User: How does an antibody grip a mostly helical surface where greasy side chains lie among charges of both signs? The target is an archaeal sulfurtransferase of the TusA family.

Target sequence: MKEHNDELDCSGMNCPLPILKTKMKIDTMDNGDVLRVIATDPGACNDMPAWTSRVGHELVESCEEGDKFVFYIRKGE

Starting antibody Fv: VH: QVQLVQSGAEVKKPGASVKVSCKAFGYTFTDYKIHWVRQAPGQGLEWVGWINPKNGRTNYAQKFQGRVTMTRDTSISTAYMELSRLRSDDTAVYYCARADDDNDSLDIWGQGTMVTVSS VL: DIQMTQSPSSVSASVGDRVTIACRASESILDILNWYQQRPGKAPQLLIYAASYLQSGVPSRFSGSGSGTDFTLTINSLQPEDFATYYCQQNWGKPETFGGGTKLEIK

Modelled complex:
């Protein structure tokens, strides 16, 4: 498990909720903090990189842990 | 009973500042961002920015960066927007709105505050 | 900035008509698009979030569709109280932006 400052569990949520919840959680964090996001919707694998790139966050790592997809996102400005 | 109540109308001269308040009722103030959106007479909606009441973090549209300051007082569940160096094209109704905690849409709006900037 | 283009800028229709209002984003916003109704002299009210989800308390004659760049708001069986201006808004990117509005006039 990669180091992170906060965690968000989006299990059972479908597009676009994982993106919206991630956005809202990151809006509570400090620049440079890392959020660990857990999702089960395969659509998040495409949506998370697209969204983080558009808004200037860094997708530090993405991986599968069992039947879940896990994203480590560093908050940009 | 969930509502946002804004301060009253303001008339200002160019170069002055205005501070609009937005008091929240019927929900946990610190759980939801407060957005500010303005509407010039006869025009559409323009996003100004948001404040996160939990930690005071803000995000401003670049157009307003350097002229707008958003603050809050969690003890009275109130958000504020201050706009400085006013000019005539800042004349607008200023709305505060709450961002929904599931989808970030603007689900509760204040009644609006008319700010008129004229010499 | 992501530009939101609404069309038409105004429309006239009769009670009972079906009206469709379009909103186009300058780049893909997935389905992270909201619709608001603003009656004359009033604050906006949320109708639709995430392109197609009806806000609680909004009549079922309202519906939204679309994804990516092209979105529509549809009002089935238009009622007199639906006279208003309608705005789309994207909350995918920074800054968040609104369309220019569509004024609906009831004949």

Model: It has to cover the nonpolar patches while finding partners for the charges it buries. Every structure and verdict on binding here comes from a prediction of the interface, and none rests on experiment. Numbering is sequential along each chain; H: and L: mark the heavy and light chains, and target residues have no prefix.

At the start, H:K33 pairs with D27, H:R57 with D30, H:D102 with K21 and L:E27 with R54, while H:D104 and L:E96 share K23. L:I32 and L:W92 cover nonpolar surface that includes P16, I19, L20 and W51.

User: The first step swaps W to K at position H:50, N to Y at H:55, D to Y at H:101 and D to F at H:102. What happens?

Model: The variant is far inferior by the score, so the start remains the working design. The swaps remove the ring resting on D27, the side chain hydrogen-bonded to the T28 backbone and the acid paired with K21; H:D101 only grazes K21 and M24. No reliable pose emerges, so the new contacts are unknown and no single swap can be blamed.

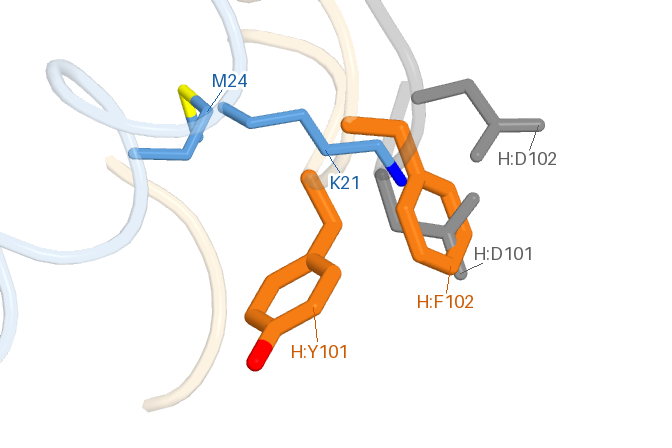
D to F at H:102 and D to Y at H:101 near K21 and M24, with old side chains gray, new ones orange and target residues blue. Each close-up shows one of several predicted models, with close polar atoms joined by dashes; the text counts only contacts that most of the models share.

User: What about R to K at position H:57 with D to R at H:101?

Model: The score is about level, and neither swap is kept. Lysine preserves the salt bridge to D30 and lies against M29 instead of bonding to its backbone. H:R101 merely brushes M24, which may be why reversing that charge is tolerated.

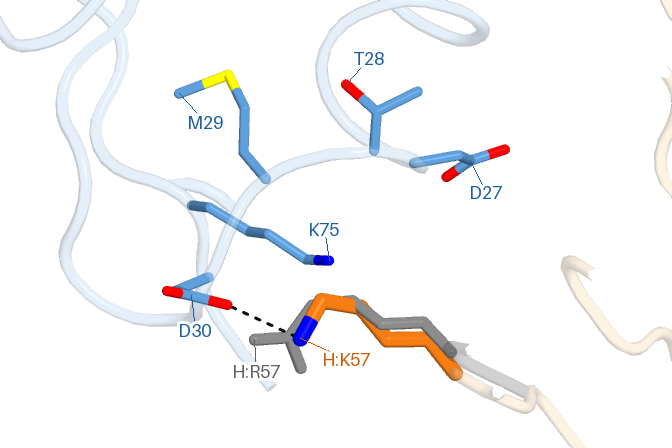
R to K at H:57, beside M29, D30 and K75.

User: And N to H at position H:103, D to T at H:104, E to M at L:27 and G to I at L:93?

Model: Together they are expected to hurt badly, and they are dropped. H:N103 and L:G93 hardly reach the target, but H:D104 and L:E27 form salt bridges to K23 and R54. Neutral replacements cannot do that, a plausible cause, though the variant cannot be placed with confidence.

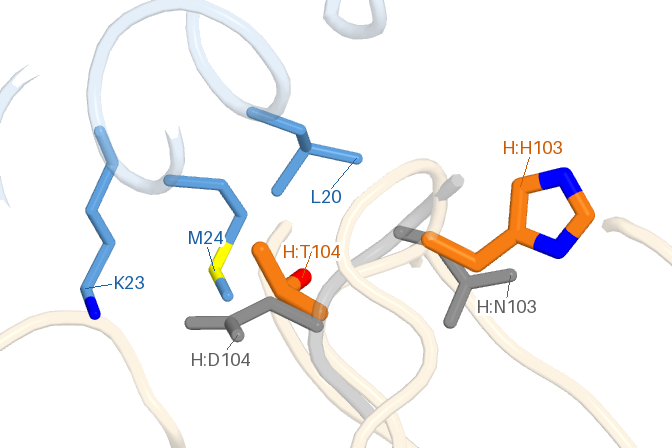
D to T at H:104 and N to H at H:103, near L20, K23 and M24.

User: How about D to T at position H:100, D to L at H:104, E to R at L:27 and E to Q at L:96?

Model: By the model, this variant is much less likely to bind, so the working design stands. H:D100 only skims M24, but K23 loses both acidic partners, and the partner of R54 turns positive. Poorer charge matching is a reasonable inference, with no dependable pose to confirm it.

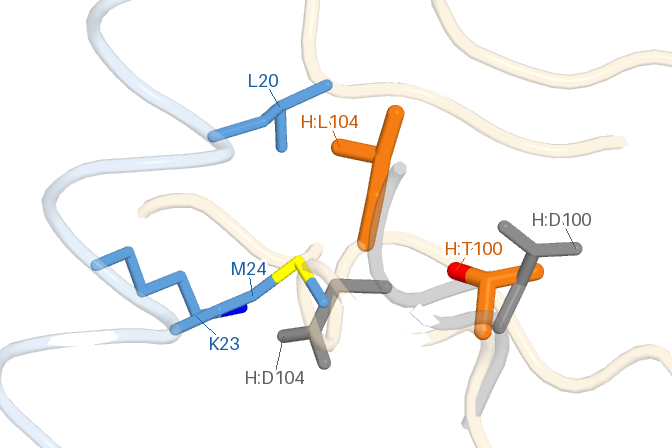
D to L at H:104 and D to T at H:100 near L20, K23 and M24, with the variant overlaid on the earlier design's pose.

User: What does D to R at position L:31 do alone?

Model: It is computed to be roughly neutral and is not carried forward. Both side chains rest on P16. Arginine adds a hydrogen bond to the C15 backbone, with no evident benefit.

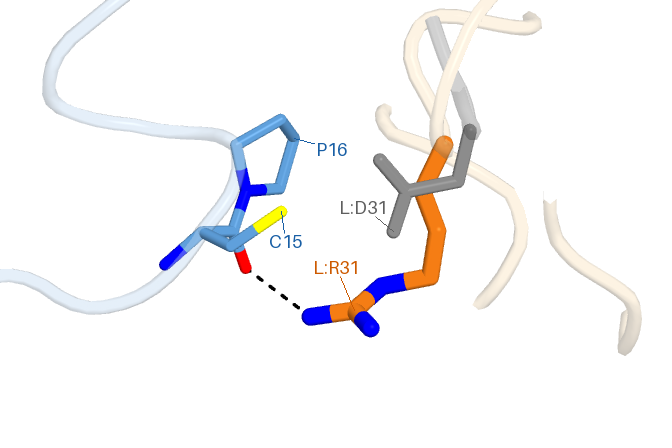
D to R at L:31, beside C15 and P16.

User: And R to Y at position H:57?

Model: That swap is superior by the score and enters the working design. Arginine pairs with D30 and bonds to the M29 backbone, but it also sits near the positive K75. Tyrosine lies against D30 and hydrogen-bonds to it without carrying a charge. Relief from repulsion may contribute, yet lysine also avoids K75 in the earlier pair without a gain, so the ring's fit may matter too.

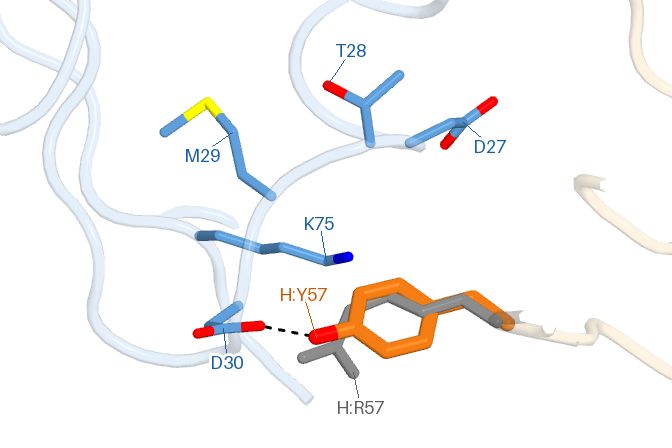
R to Y at H:57, with M29, D30 and K75.

User: What comes of D to W at position H:104?

Model: It is computed to be strongly unfavorable and is discarded. Aspartate bridges to K23 and touches M24, despite the like-charged D27 nearby. With tryptophan, no trustworthy pose is found. This step isolates H:104 as sensitive, though it cannot separate lost charge from added bulk.

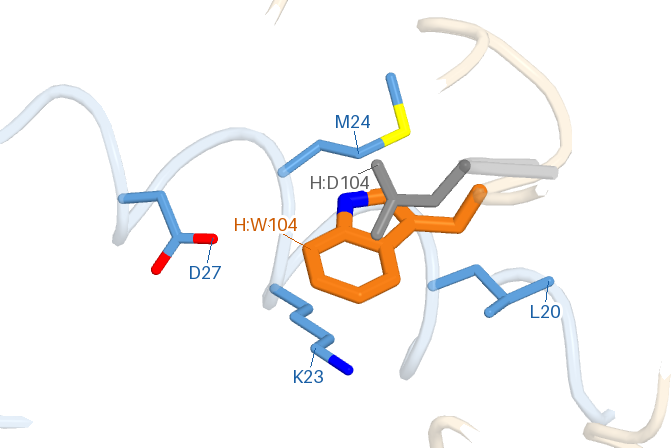
D to W at H:104, among L20, K23, M24 and D27.

User: Suppose it is D to N at position H:104, with L to D at L:30?

Model: The pair is far inferior by the score, and the working design stays. Asparagine keeps aspartate's size and the M24 contact but loses the K23 salt bridge. At L:30, a leucine lying against D47 gives way to an acid that would repel it. Either change could account for the drop.

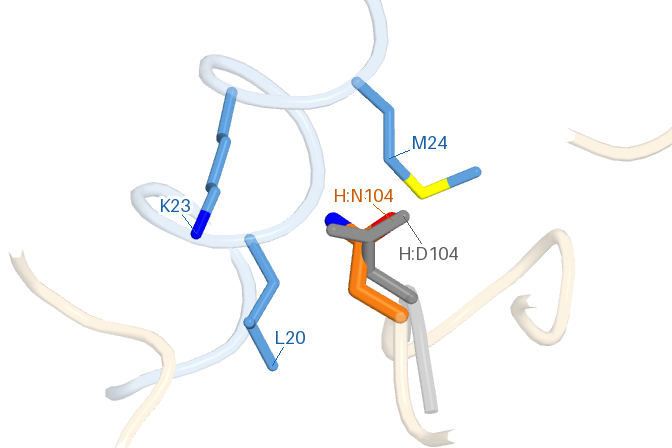
D to N at H:104, near L20, K23 and M24.

User: The next step is D to E at position H:102 and L to I at L:30. How does it fare?

Model: It is expected to help greatly, and both swaps join H:Y57 in the working design. Glutamate keeps the K21 salt bridge with a longer reach. Isoleucine keeps the D47 contact and also meets C15 and P16. A closer fit with the same chemistry may explain the gain, but neither swap can claim it alone.

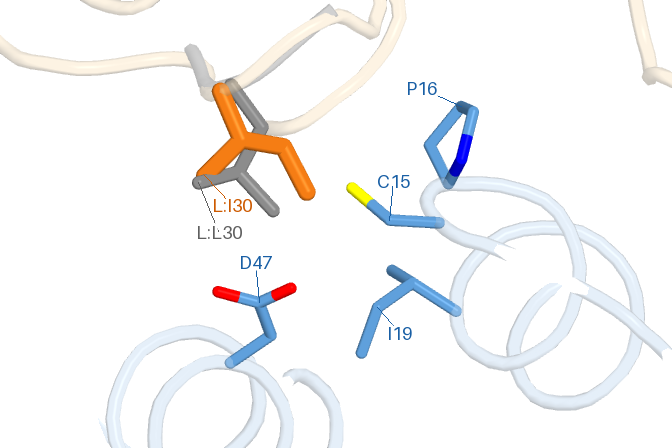
L to I at L:30, beside C15, P16 and D47.

User: What about D to K at position L:31 with W to F at L:92?

Model: Binding is about as likely as before, by the model, so the pair is left out. L:31 stays on P16 whatever its charge. Phenylalanine retains the packing and backbone hydrogen bond with W51, trading I19 and A50 for R54. Nearby, L:I30 slips off P16.

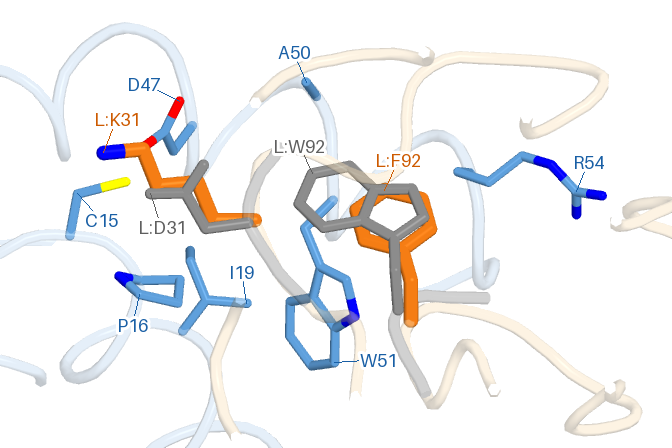
W to F at L:92 and D to K at L:31, with P16, I19, W51 and R54.

User: And N to I at position H:52, N to Q at H:55, Y to K at H:57 and W to F at L:92?

Model: This set is computed to be favorable, and all four pass into the working design. H:N52, which by now only grazes D27 and T28, becomes an isoleucine seated against both. Glutamine keeps the bond to the T28 backbone and adds packing there, while lysine restores a salt bridge to D30. Phenylalanine makes the same trade as before, and L:I30 again leaves P16. Since H:K57 and L:F92 each appear in a neutral step, the packing around T28 is a tempting explanation, but it is not isolated.

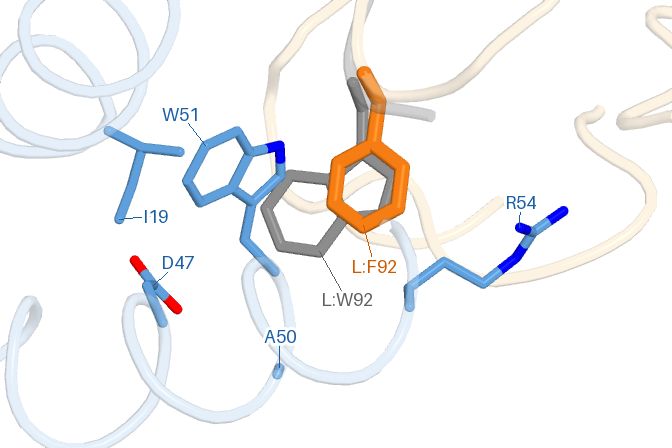
W to F at L:92, near I19, A50, W51 and R54.

User: What follows from W to K at position H:50, D to Q at H:104, E to Y at L:27 and F to M at L:92?

Model: Binding becomes far less likely, by the model, and none is kept. H:K50 gains a salt bridge to D27 but lands near the positive K23. H:Q104 and L:Y27 still touch M24 and R54, respectively, but the salt bridges from those positions are gone. L:M92 loses the backbone bond to W51, and H:Q55 loses its bond to T28. The remaining packing apparently cannot make up for these polar contacts.

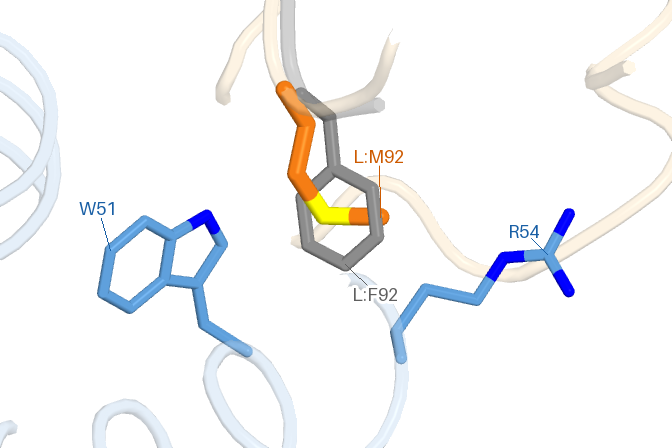
F to M at L:92, beside W51 and R54.

User: How about Q to S at position H:55 and K to R at H:57?

Model: Little changes in the score, and the working design holds. Serine gives up the T28 contacts. Arginine keeps the D30 salt bridge and bonds to the backbones of D27 and M29, but approaches K75. The gains and losses may cancel.

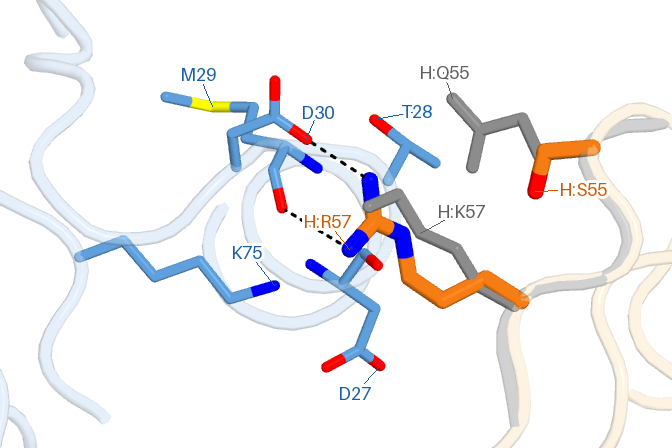
K to R at H:57 and Q to S at H:55, with T28, M29, D30 and K75.

User: And D to G at position H:104 with I to A at L:30?

Model: These are expected to hurt and are set aside. Glycine loses the K23 salt bridge and scarcely reaches M24, while alanine only brushes P16 and D47. H:K33 gains packing, and a backbone bond to K21 shifts from H:D101 to H:E102, but that seems too little to offset the two trimmed side chains.

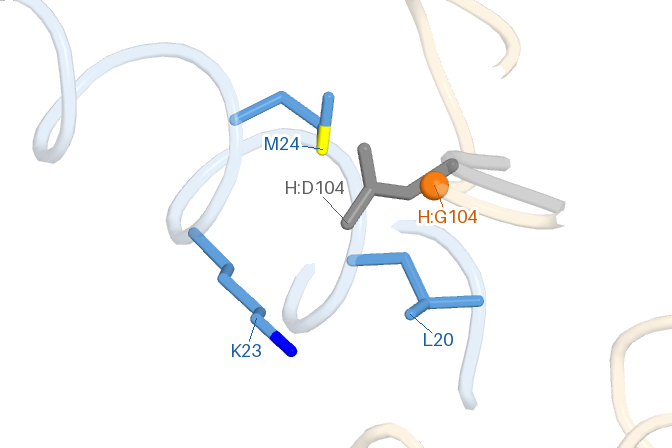
D to G at H:104, near L20, K23 and M24.

User: What of A to L at position L:50 and G to Y at L:93?

Model: The variant is inferior by the score and is not adopted. Alanine sits against P16, whereas the larger leucine only skims P16, L17 and L20. Tyrosine gains packing on R54 and V55, and some packing appears elsewhere, but H:Q55 lets go of T28 and H:D101 loses its backbone bond to K21. The added bulk may shift how the whole antibody sits.

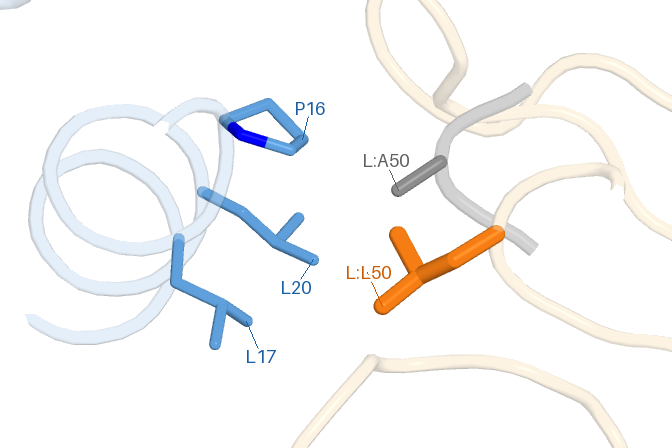
A to L at L:50, beside P16, L17 and L20.

User: And I to K at position L:30?

Model: It is computed to be unfavorable, so isoleucine stays. Lysine keeps the D47 contact and even adds a salt bridge, so the local contacts do not explain the result. The cost of partly burying a charge may contribute, as may the loss of the distant bond from H:Q55 to T28.

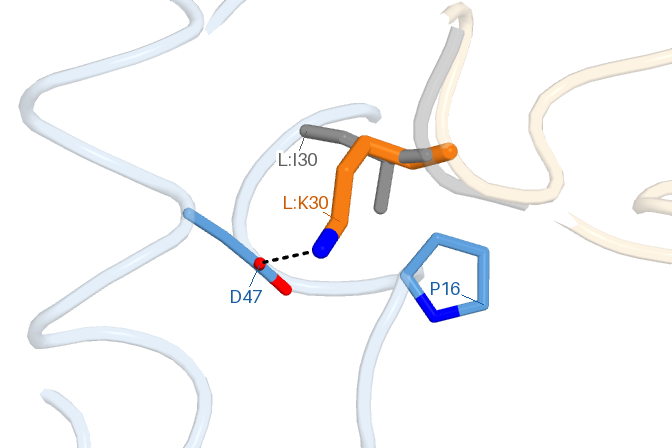
I to K at L:30, beside P16 and D47.

User: Which design ranks highest overall?

Model: The current working design, which is far superior to the start by the score. It carries H:I52, H:Q55, H:K57, H:E102, L:I30 and L:F92, and its interface is predicted with confidence.

Its sequence: VH: QVQLVQSGAEVKKPGASVKVSCKAFGYTFTDYKIHWVRQAPGQGLEWVGWIIPKQGKTNYAQKFQGRVTMTRDTSISTAYMELSRLRSDDTAVYYCARADDENDSLDIWGQGTMVTVSS VL: DIQMTQSPSSVSASVGDRVTIACRASESIIDILNWYQQRPGKAPQLLIYAASYLQSGVPSRFSGSGSGTDFTLTINSLQPEDFATYYCQQNFGKPETFGGGTKLEIK

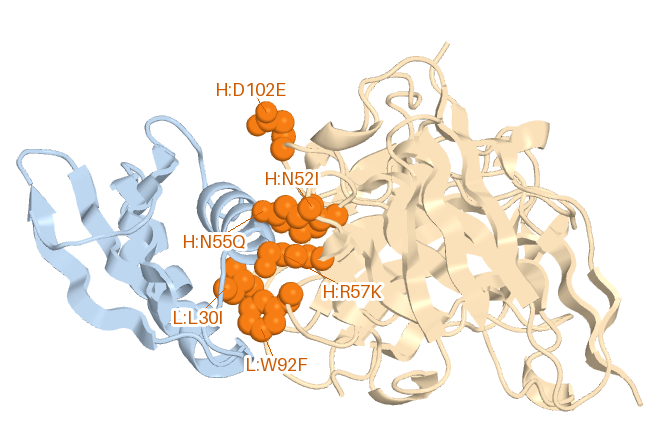
The whole final complex, with the target pale blue, the binder pale orange and side chains that differ from the start as orange spheres.

User: So what does this target want from a binder?

Model: The predictions favor acids facing its basic residues: H:D104 and L:E96 at K23, H:E102 at K21 and L:E27 at R54. The evidence is strongest for H:D104, since every variant lacking it ranks lower, although only tryptophan is tested alone. On the acidic side, H:K33 meets D27, while D30 accepts lysine, arginine or tyrosine at H:57, with tyrosine ahead of arginine in a direct comparison.

Around these charges, the predictions favor close packing: H:W50, H:I52 and H:Q55 over D27 and T28, isoleucine at L:30 against D47, L:I32 over P16, I19 and L20, and an aromatic ring at L:92 against W51. L:31 and H:101 appear to tolerate either charge.

They disfavor stripping K23 of its acidic partners and placing lysine at L:30, even though it offers a salt bridge. On the weaker evidence of combined swaps, they also argue against aspartate or alanine at L:30, lysine at H:50, and enlarging L:50 and L:93 together.